Client: The target is the NADP(+)-dependent hydrogen dehydrogenase of an Erysipelotrichaceae bacterium, possibly just one domain: MRDSDKDYRVVVGMATCGIAAGARPVLNRLVEETSKNNYSCVVTQTGCIGLCVYEPIVEVFDKDGNKATYVHVDPEKAAVILRRHIGNGEIVEEYTIDSMKK

The starting binder is a nanobody: QVQLVESGGGLVQAGGSLRLSCAASGITISRYNMAWYRQDPGKQRALVARILSYGRTVYDDSVKGRFTISRDNAKNTVHLQMNSLKPEDTAVYYCNALRTFTREEYWGQGTQVTVSS

Here is the predicted structure of the unmutated complex.
């Protein structure tokens, strides 16, 4: 299956502050869980997202470009995000950046 | 105006089958996560089955192997095939449409399923 055929794109911020905050274990857990559960997503990394106070950051995009931004993600939360958002079709509201700004 | 109209409910004896249908107008169901929920008196609605816009299905453990959710995008309908029905399956069943990122959500009016012993 080609990555371009996936329904979602999951992006981890991997700039210096993201790496210092633990983004590598988050990335690794996302890849592991995606393969284990055959979720329809491509897991990628990116540079600075510009929100270092919220690192580790995980963004989930659909094909239409809609985005959910998850913050302070650790490997356990990463698994929950994949199961609930991609597996069950439910945004994990309590992990979103919007829930933290309030 | 969006409408979800359920049909196919009724009275059936234990061990029997029913096929629920949900006809949608005002939306294109292929873009939505479609679901069936049930509601018992005095309780919150509970998920029975969901079919994601991308085809993945999710079932409550109590109905796995007995119920099958499906969609017909050409007819803009969603179905719940209910086999091996039990008295505890008695409830009002609601059709639901959800577009996850916008949180746009619609509900039908419900259809009664009653399973007699």

Where is the site?

Consultant: It spans the target's Asp7 and Tyr8, Asn38 to Ser40, strand and loop residues from Val60 to Ala68, and much of His85 to Asp98. Numbering is sequential along each chain, with no antibody scheme. All structures and outcomes here are a model's predictions, plausible but unverified by measurement.

Client: Could you say whether Leu98Tyr, in the binder's CDR3, is a favourable substitution?

Consultant: Yes, it is predicted to be favourable. The starting nanobody has no reliable placement on the target, whereas the variant has one in which Tyr98 grazes the target's Gly89. So light a touch does not explain the gain. This becomes the incumbent, the best design so far, which the next step builds on.

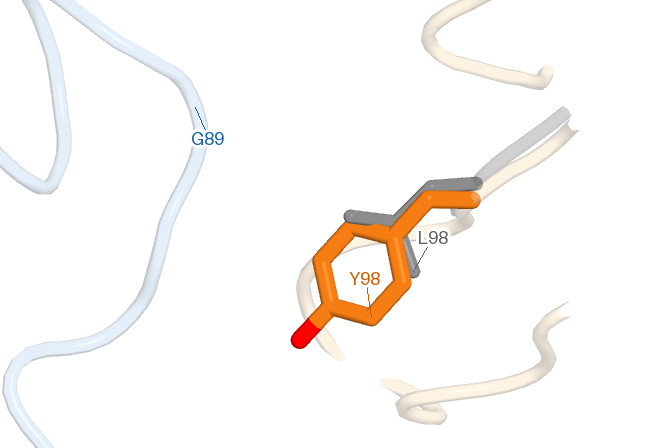
Leu98Tyr near the target's Gly89, with the old side chain gray, the new one orange and target residues blue. Here and below, any dashes link polar atoms that lie close in one sampled model; the discussion ignores those that don't recur across predictions.

Client: Is the variant with Ser53Asn and Tyr54Trp in CDR2 and Phe101Pro in CDR3 a poorer binder than the incumbent?

Consultant: No, it is a better binder in the model, and all three are kept. Ser53 has no steady contact, while Asn53 lies against the target's Tyr8 and hydrogen-bonds to it. Trp54 retains tyrosine's contact with the target's Asp7 and its hydrogen bond to the Ile86 backbone, and the larger ring trades Tyr8 for Tyr39, Ser40 and Ile86. Pro101 covers the target's Asp62 and Asn66 to Ala68, as phenylalanine does, but loses His85.

Elsewhere, the binder's Arg31 and Arg99 gain salt bridges to the target's Asp64 and Asp62 respectively, and its Thr100 switches a hydrogen bond from the Gly89 backbone to Tyr8. The richer polar network may explain the gain, but no single substitution can take the credit.

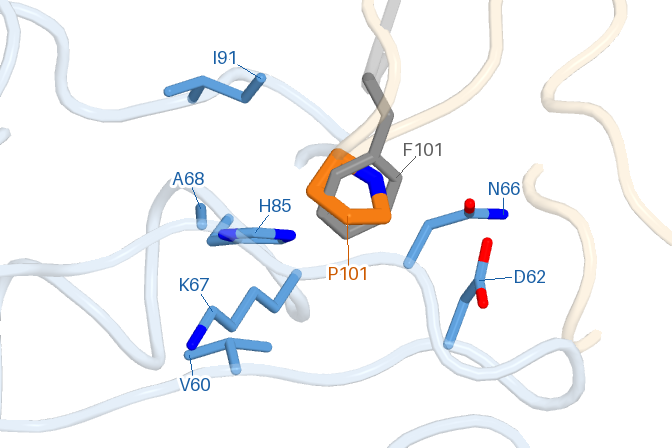
Phe101Pro among the target's Asp62, Asn66, Lys67, Ala68 and His85.

Client: How would you describe the impact of Arg50Tyr, Asn53Tyr and Tyr98Glu together?

Consultant: Strongly negative, most likely, since the model can no longer place the binder with confidence. In the incumbent, CDR2's Arg50 forms a salt bridge with the target's Glu90 and a hydrogen bond to the Asn88 backbone. Tyrosine cannot supply that charge, Asn53's fit against the target's Tyr8 is at risk, and Glu98 brings acid toward an already acidic area. Any of these could be responsible.

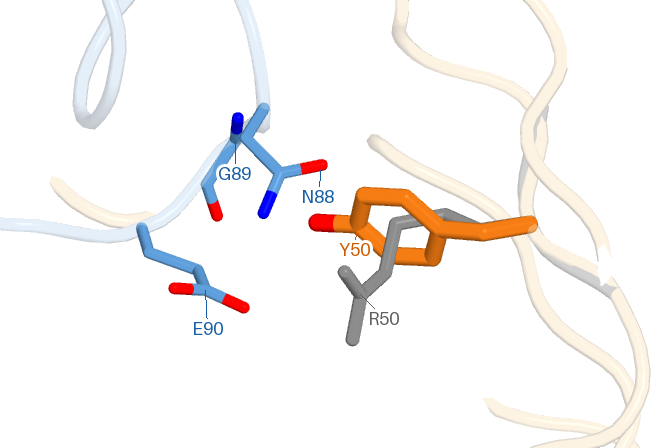
Arg50Tyr overlaid on the earlier pose, beside the target's Asn88, Gly89 and Glu90.

Client: Are Arg31Asn in CDR1, Arg50Lys and Leu52Met in CDR2 favourable as a set?

Consultant: No, they are predicted to be very unfavourable, leaving no dependable pose. Asn31 cannot keep arginine's salt bridge to the target's Asp64. Lys50 stays positive but offers fewer hydrogen-bonding options, and flexible Met52 replaces a leucine resting on the target's Gly87 and Asn88. Their effects cannot be separated.

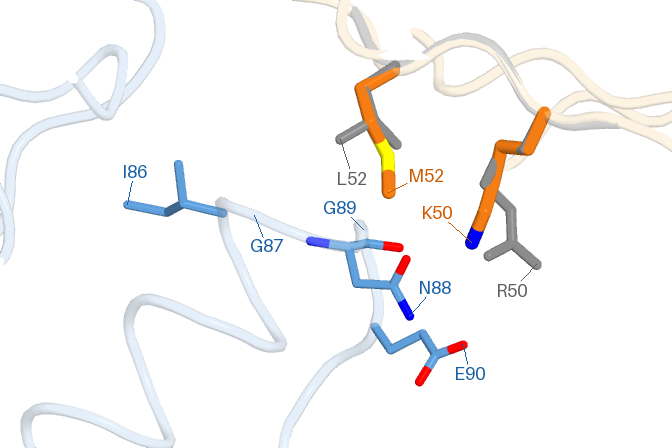
Leu52Met and Arg50Lys overlaid on the earlier pose, along the target's Ile86 to Glu90.

Client: Is the Arg103Pro variant, in CDR3, a poorer binder than the incumbent?

Consultant: Yes, far poorer by prediction, with its placement uncertain. Arg103 lies against the target's Ile91 and forms salt bridges with both Glu93 and Asp98. Proline has neither the reach nor the charge, and it restricts the backbone, so lost ion pairs and a distorted loop are both plausible causes.

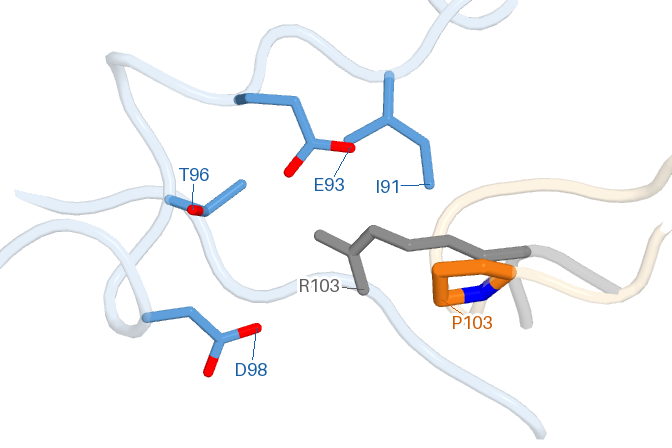
Arg103Pro overlaid on the earlier pose, facing the target's Ile91, Glu93, Thr96 and Asp98.

Client: What is the impact of Arg31His and Asn53Tyr, along with Arg56Pro in CDR2?

Consultant: Most likely very negative, and the model settles on no pose. Histidine is mostly uncharged, a weak stand-in for arginine opposite the target's Asp64. Tyr53 is much bulkier than the asparagine that meets the target's Tyr8, and Pro56 cannot donate arginine's hydrogen bond to the target's Gly87 backbone. The blame may be shared.

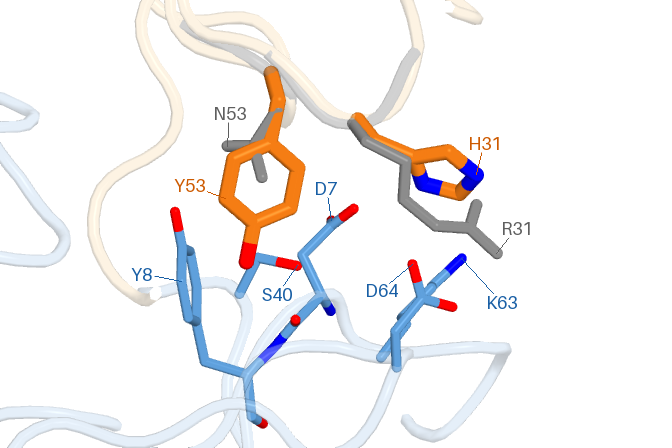
Asn53Tyr and Arg31His overlaid on the earlier pose, near the target's Asp7, Tyr8, Lys63 and Asp64.

Client: Could you say whether Thr28Ser, in CDR1, is favourable for binding?

Consultant: Yes, the prediction is favourable, and Ser28 joins the incumbent. The substitution removes just a methyl group, and neither residue holds a steady contact with the target, so the contacts leave this gain unexplained.

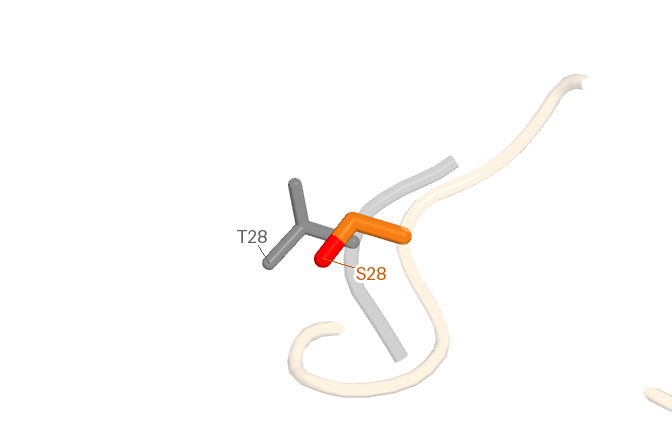
Thr28Ser, with no target residue close enough to be drawn.

Client: Is the Asn53Asp variant a poorer binder than the incumbent?

Consultant: Yes, it is expected to be much poorer, with no trustworthy pose. Asn53 hydrogen-bonds to the target's Tyr8. Aspartate is nearly the same shape, but lacks the amide's donor group and puts a negative charge near the target's Asp7. I infer that matching the size is not enough here, and that the neutral amide matters.

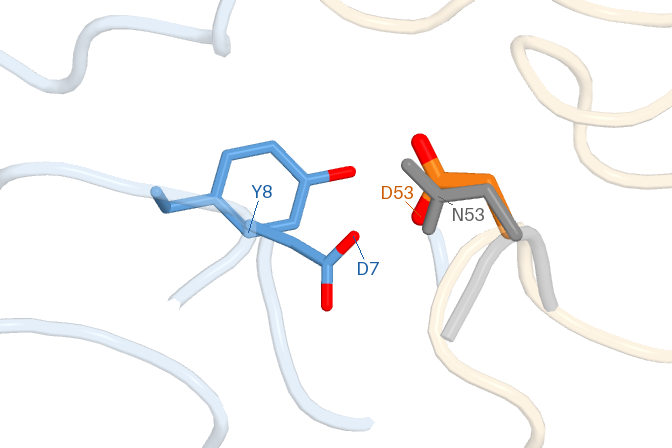
Asn53Asp overlaid on the earlier pose, next to the target's Asp7 and Tyr8.

Client: How would you describe the impact of Thr102His, in CDR3?

Consultant: Sharply negative, most likely, as the binder loses its defined position. Thr102 sits against the target's Asn66. A histidine ring may crowd that spot, or the loop may need threonine's branched shape, but one modest contact does not fully explain so large a drop.

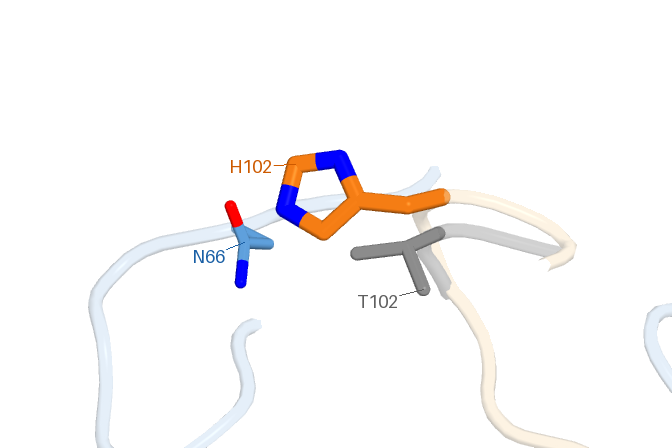
Thr102His overlaid on the earlier pose, beside the target's Asn66.

Client: Is Leu52Ser a favourable substitution?

Consultant: No, it is modelled as highly unfavourable, and no convincing pose emerges. Leu52 covers the target's Gly87 and Asn88. Small, polar serine probably leaves that surface bare and removes nonpolar support from within CDR2.

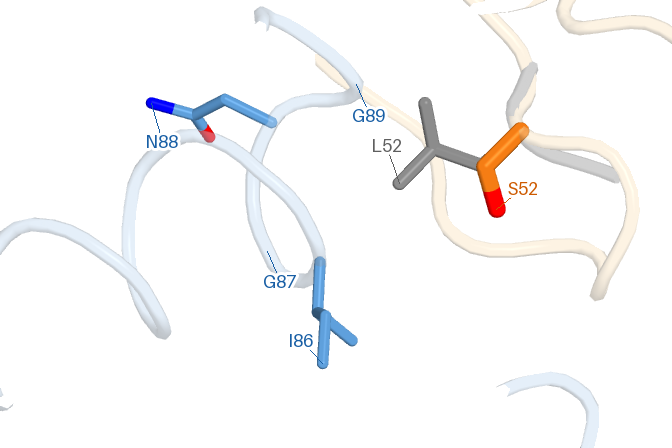
Leu52Ser overlaid on the earlier pose, against the target's Ile86 to Gly89.

Client: Is the variant with Arg31Lys, Asn53Asp and Tyr98Lys a poorer binder than the incumbent?

Consultant: Yes, a far poorer one in the model, again without a secure placement. Arg31 touches the target's Lys63 and pairs with Asp64, while Tyr98 only skims its Gly89, Ile91 and Glu93. Since Asn53Asp alone already causes a large drop, this step says little about either lysine.

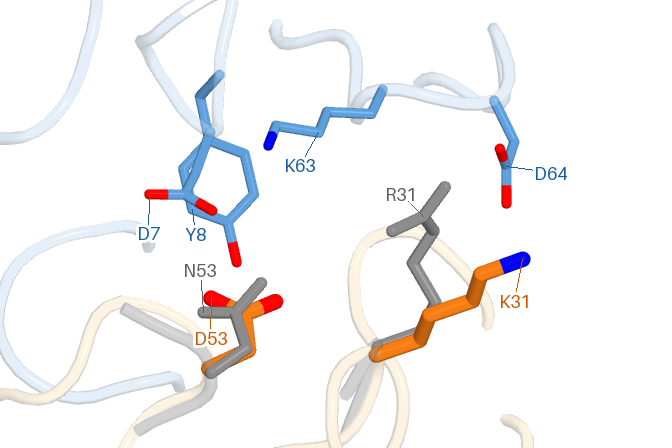
Asn53Asp and Arg31Lys overlaid on the earlier pose, near the target's Asp7, Tyr8, Lys63 and Asp64.

Client: What is the impact of Leu52Val with Val58Leu, both in CDR2?

Consultant: Positive, most likely, and the pair is carried forward. Val52 gives up the target's Gly87 but stays against Asn88. Leu58 now rests on Asn88 too, where valine hardly reaches it, and the binder's Thr100 gains contact with the target's Glu90. Shrinking one nonpolar side chain while lengthening the other may fit this surface better, though neither is tested alone. Unlike serine, valine keeps position 52 hydrophobic.

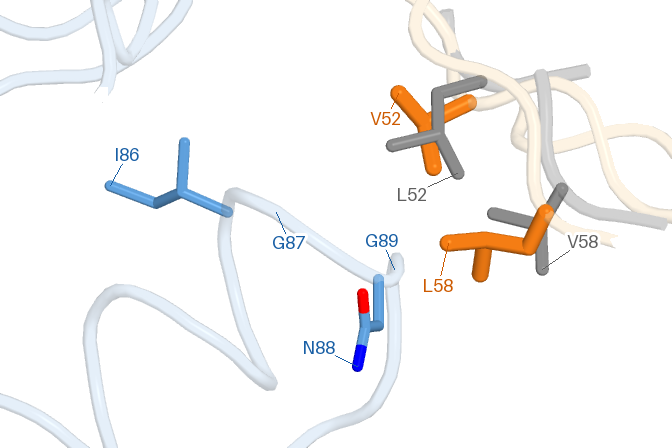
Leu52Val and Val58Leu beside the target's Ile86, Gly87, Asn88 and Gly89.

Client: Could you say whether Thr100Ile, in CDR3, is favourable?

Consultant: No, it is predicted to be unfavourable, although the binder keeps a pose. Thr100 hydrogen-bonds to the target's Tyr8 and nestles against His85, Gly89, Glu90 and Ile91. Isoleucine loses the hydrogen bond and the Glu90 contact, and the binder's Arg31 comes away from the target's Lys63. Threonine's hydroxyl seems worth more here than extra hydrophobic bulk.

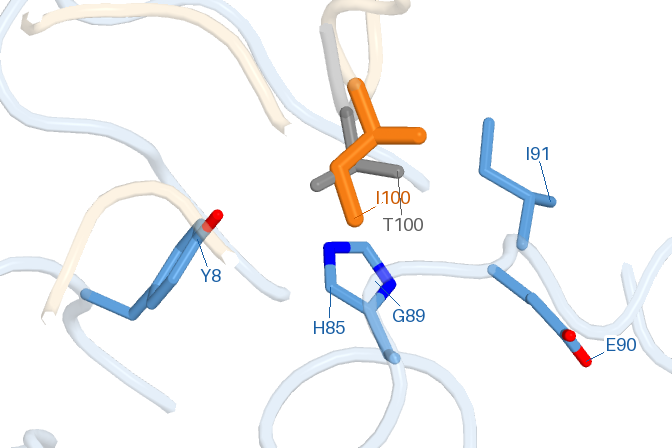
Thr100Ile amid the target's Tyr8, His85, Gly89, Glu90 and Ile91.

Client: Is the variant with Tyr98Asn and Thr100Phe a poorer binder than the incumbent?

Consultant: Yes, it is computed to be much poorer, and its position is unresolved. Like isoleucine, Phe100 has no hydroxyl to offer the target's Tyr8, and it may also overfill the space by His85 and Ile91. Asn98 removes a lightly touching ring at the same time, so the cause is not isolated.

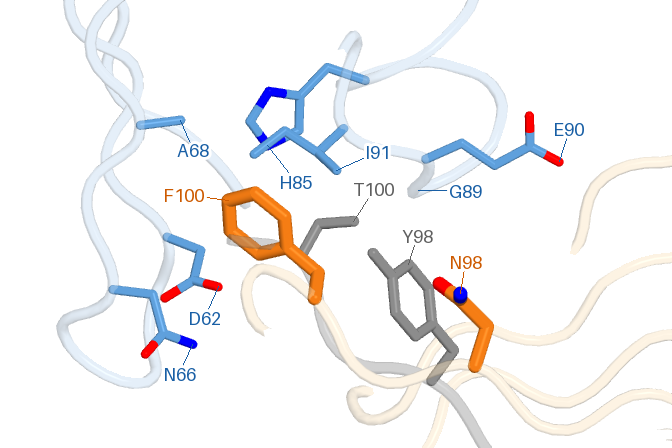
Thr100Phe and Tyr98Asn near the target's His85, Gly89, Glu90 and Ile91.

Client: How would you describe the impact of Asn33Lys in CDR1, with Arg56Val and Tyr98Phe?

Consultant: Very negative, most likely, with no pose to rely on. Asn33 hydrogen-bonds to the target's Gly89 backbone, a spacing that longer lysine may not match. Val56 may fall short of the target's Gly87, which arginine lies against, and Phe98 drops tyrosine's hydroxyl. Which matters most is unknown.

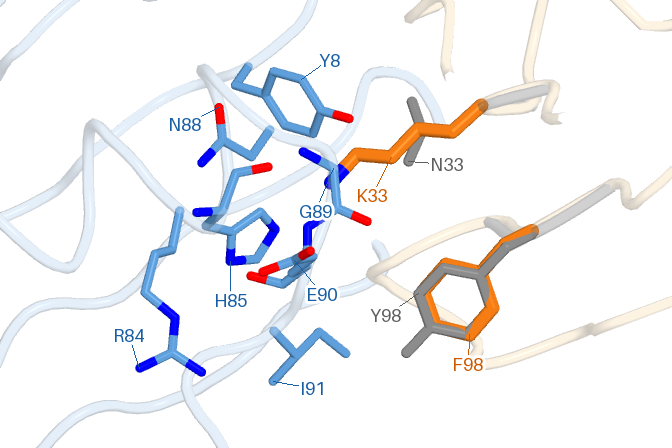
Asn33Lys and Tyr98Phe overlaid on the earlier pose, near the target's Asn88 to Ile91.

Client: Are Arg31Gln and Asn53Phe favourable together?

Consultant: No, the prediction is strongly unfavourable, and the binder cannot be placed reliably. Neutral Gln31 escapes the like charge of the target's Lys63 but forfeits the salt bridge to Asp64. Phe53 has no polar group to hydrogen-bond with the target's Tyr8. Either loss could account for the result.

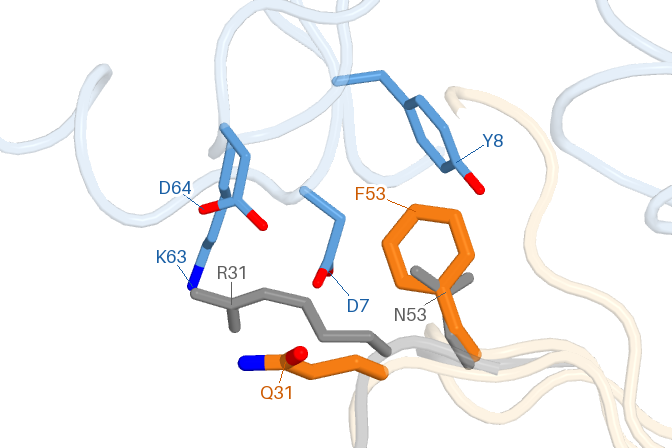
Asn53Phe and Arg31Gln overlaid on the earlier pose, by the target's Asp7, Tyr8, Lys63 and Asp64.

Client: Which design is best overall?

Consultant: The incumbent, which carries Thr28Ser, Leu52Val, Ser53Asn, Tyr54Trp, Val58Leu, Leu98Tyr and Phe101Pro: QVQLVESGGGLVQAGGSLRLSCAASGISISRYNMAWYRQDPGKQRALVARIVNWGRTLYDDSVKGRFTISRDNAKNTVHLQMNSLKPEDTAVYYCNAYRTPTREEYWGQGTQVTVSS

It is predicted to bind far better than the starting nanobody, though confidence in its interface is only moderate.

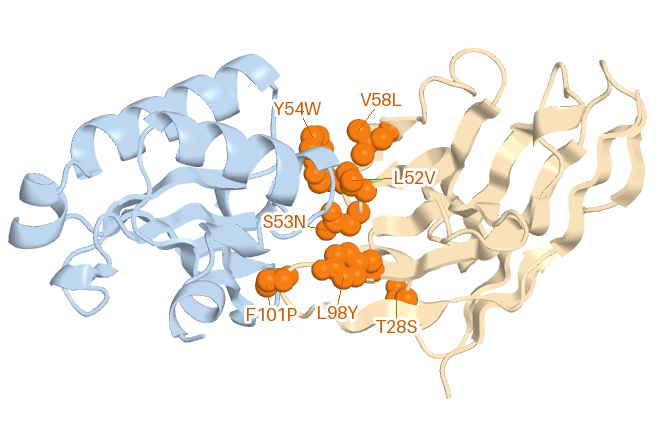
The whole final complex, with the target pale blue, the binder pale orange and side chains that differ from the start as orange spheres.

Client: What does this target want from a binder?

Consultant: The predictions favour arginines facing its acids: binder position 103 opposite Glu93 and Asp98, 50 opposite Glu90, and 31 and 99 opposite the Asp62 and Asp64 patch. Of these, only Arg103 is tested alone. They favour small, neutral hydrogen-bonding side chains, with Asn53 and Thr100 meeting the target's Tyr8 and Asn33 meeting its Gly89 backbone.

The binder's Val52 and Leu58 provide nonpolar cover for the target's Asn88, Trp54 spreads across Tyr39, Ser40 and Ile86, and compact Pro101 and Thr102 lie by Asn66. Tyr98 and Ser28 are also favoured, for reasons the contacts do not reveal.

On the binder, the predictions argue against aspartate at 53, serine at 52, a hydrophobic replacement at 100, histidine at 102 and proline at 103. Aromatic rings at 53 and replacements for Arg31, Arg50 or Arg56 also look risky, though those appear only alongside other substitutions.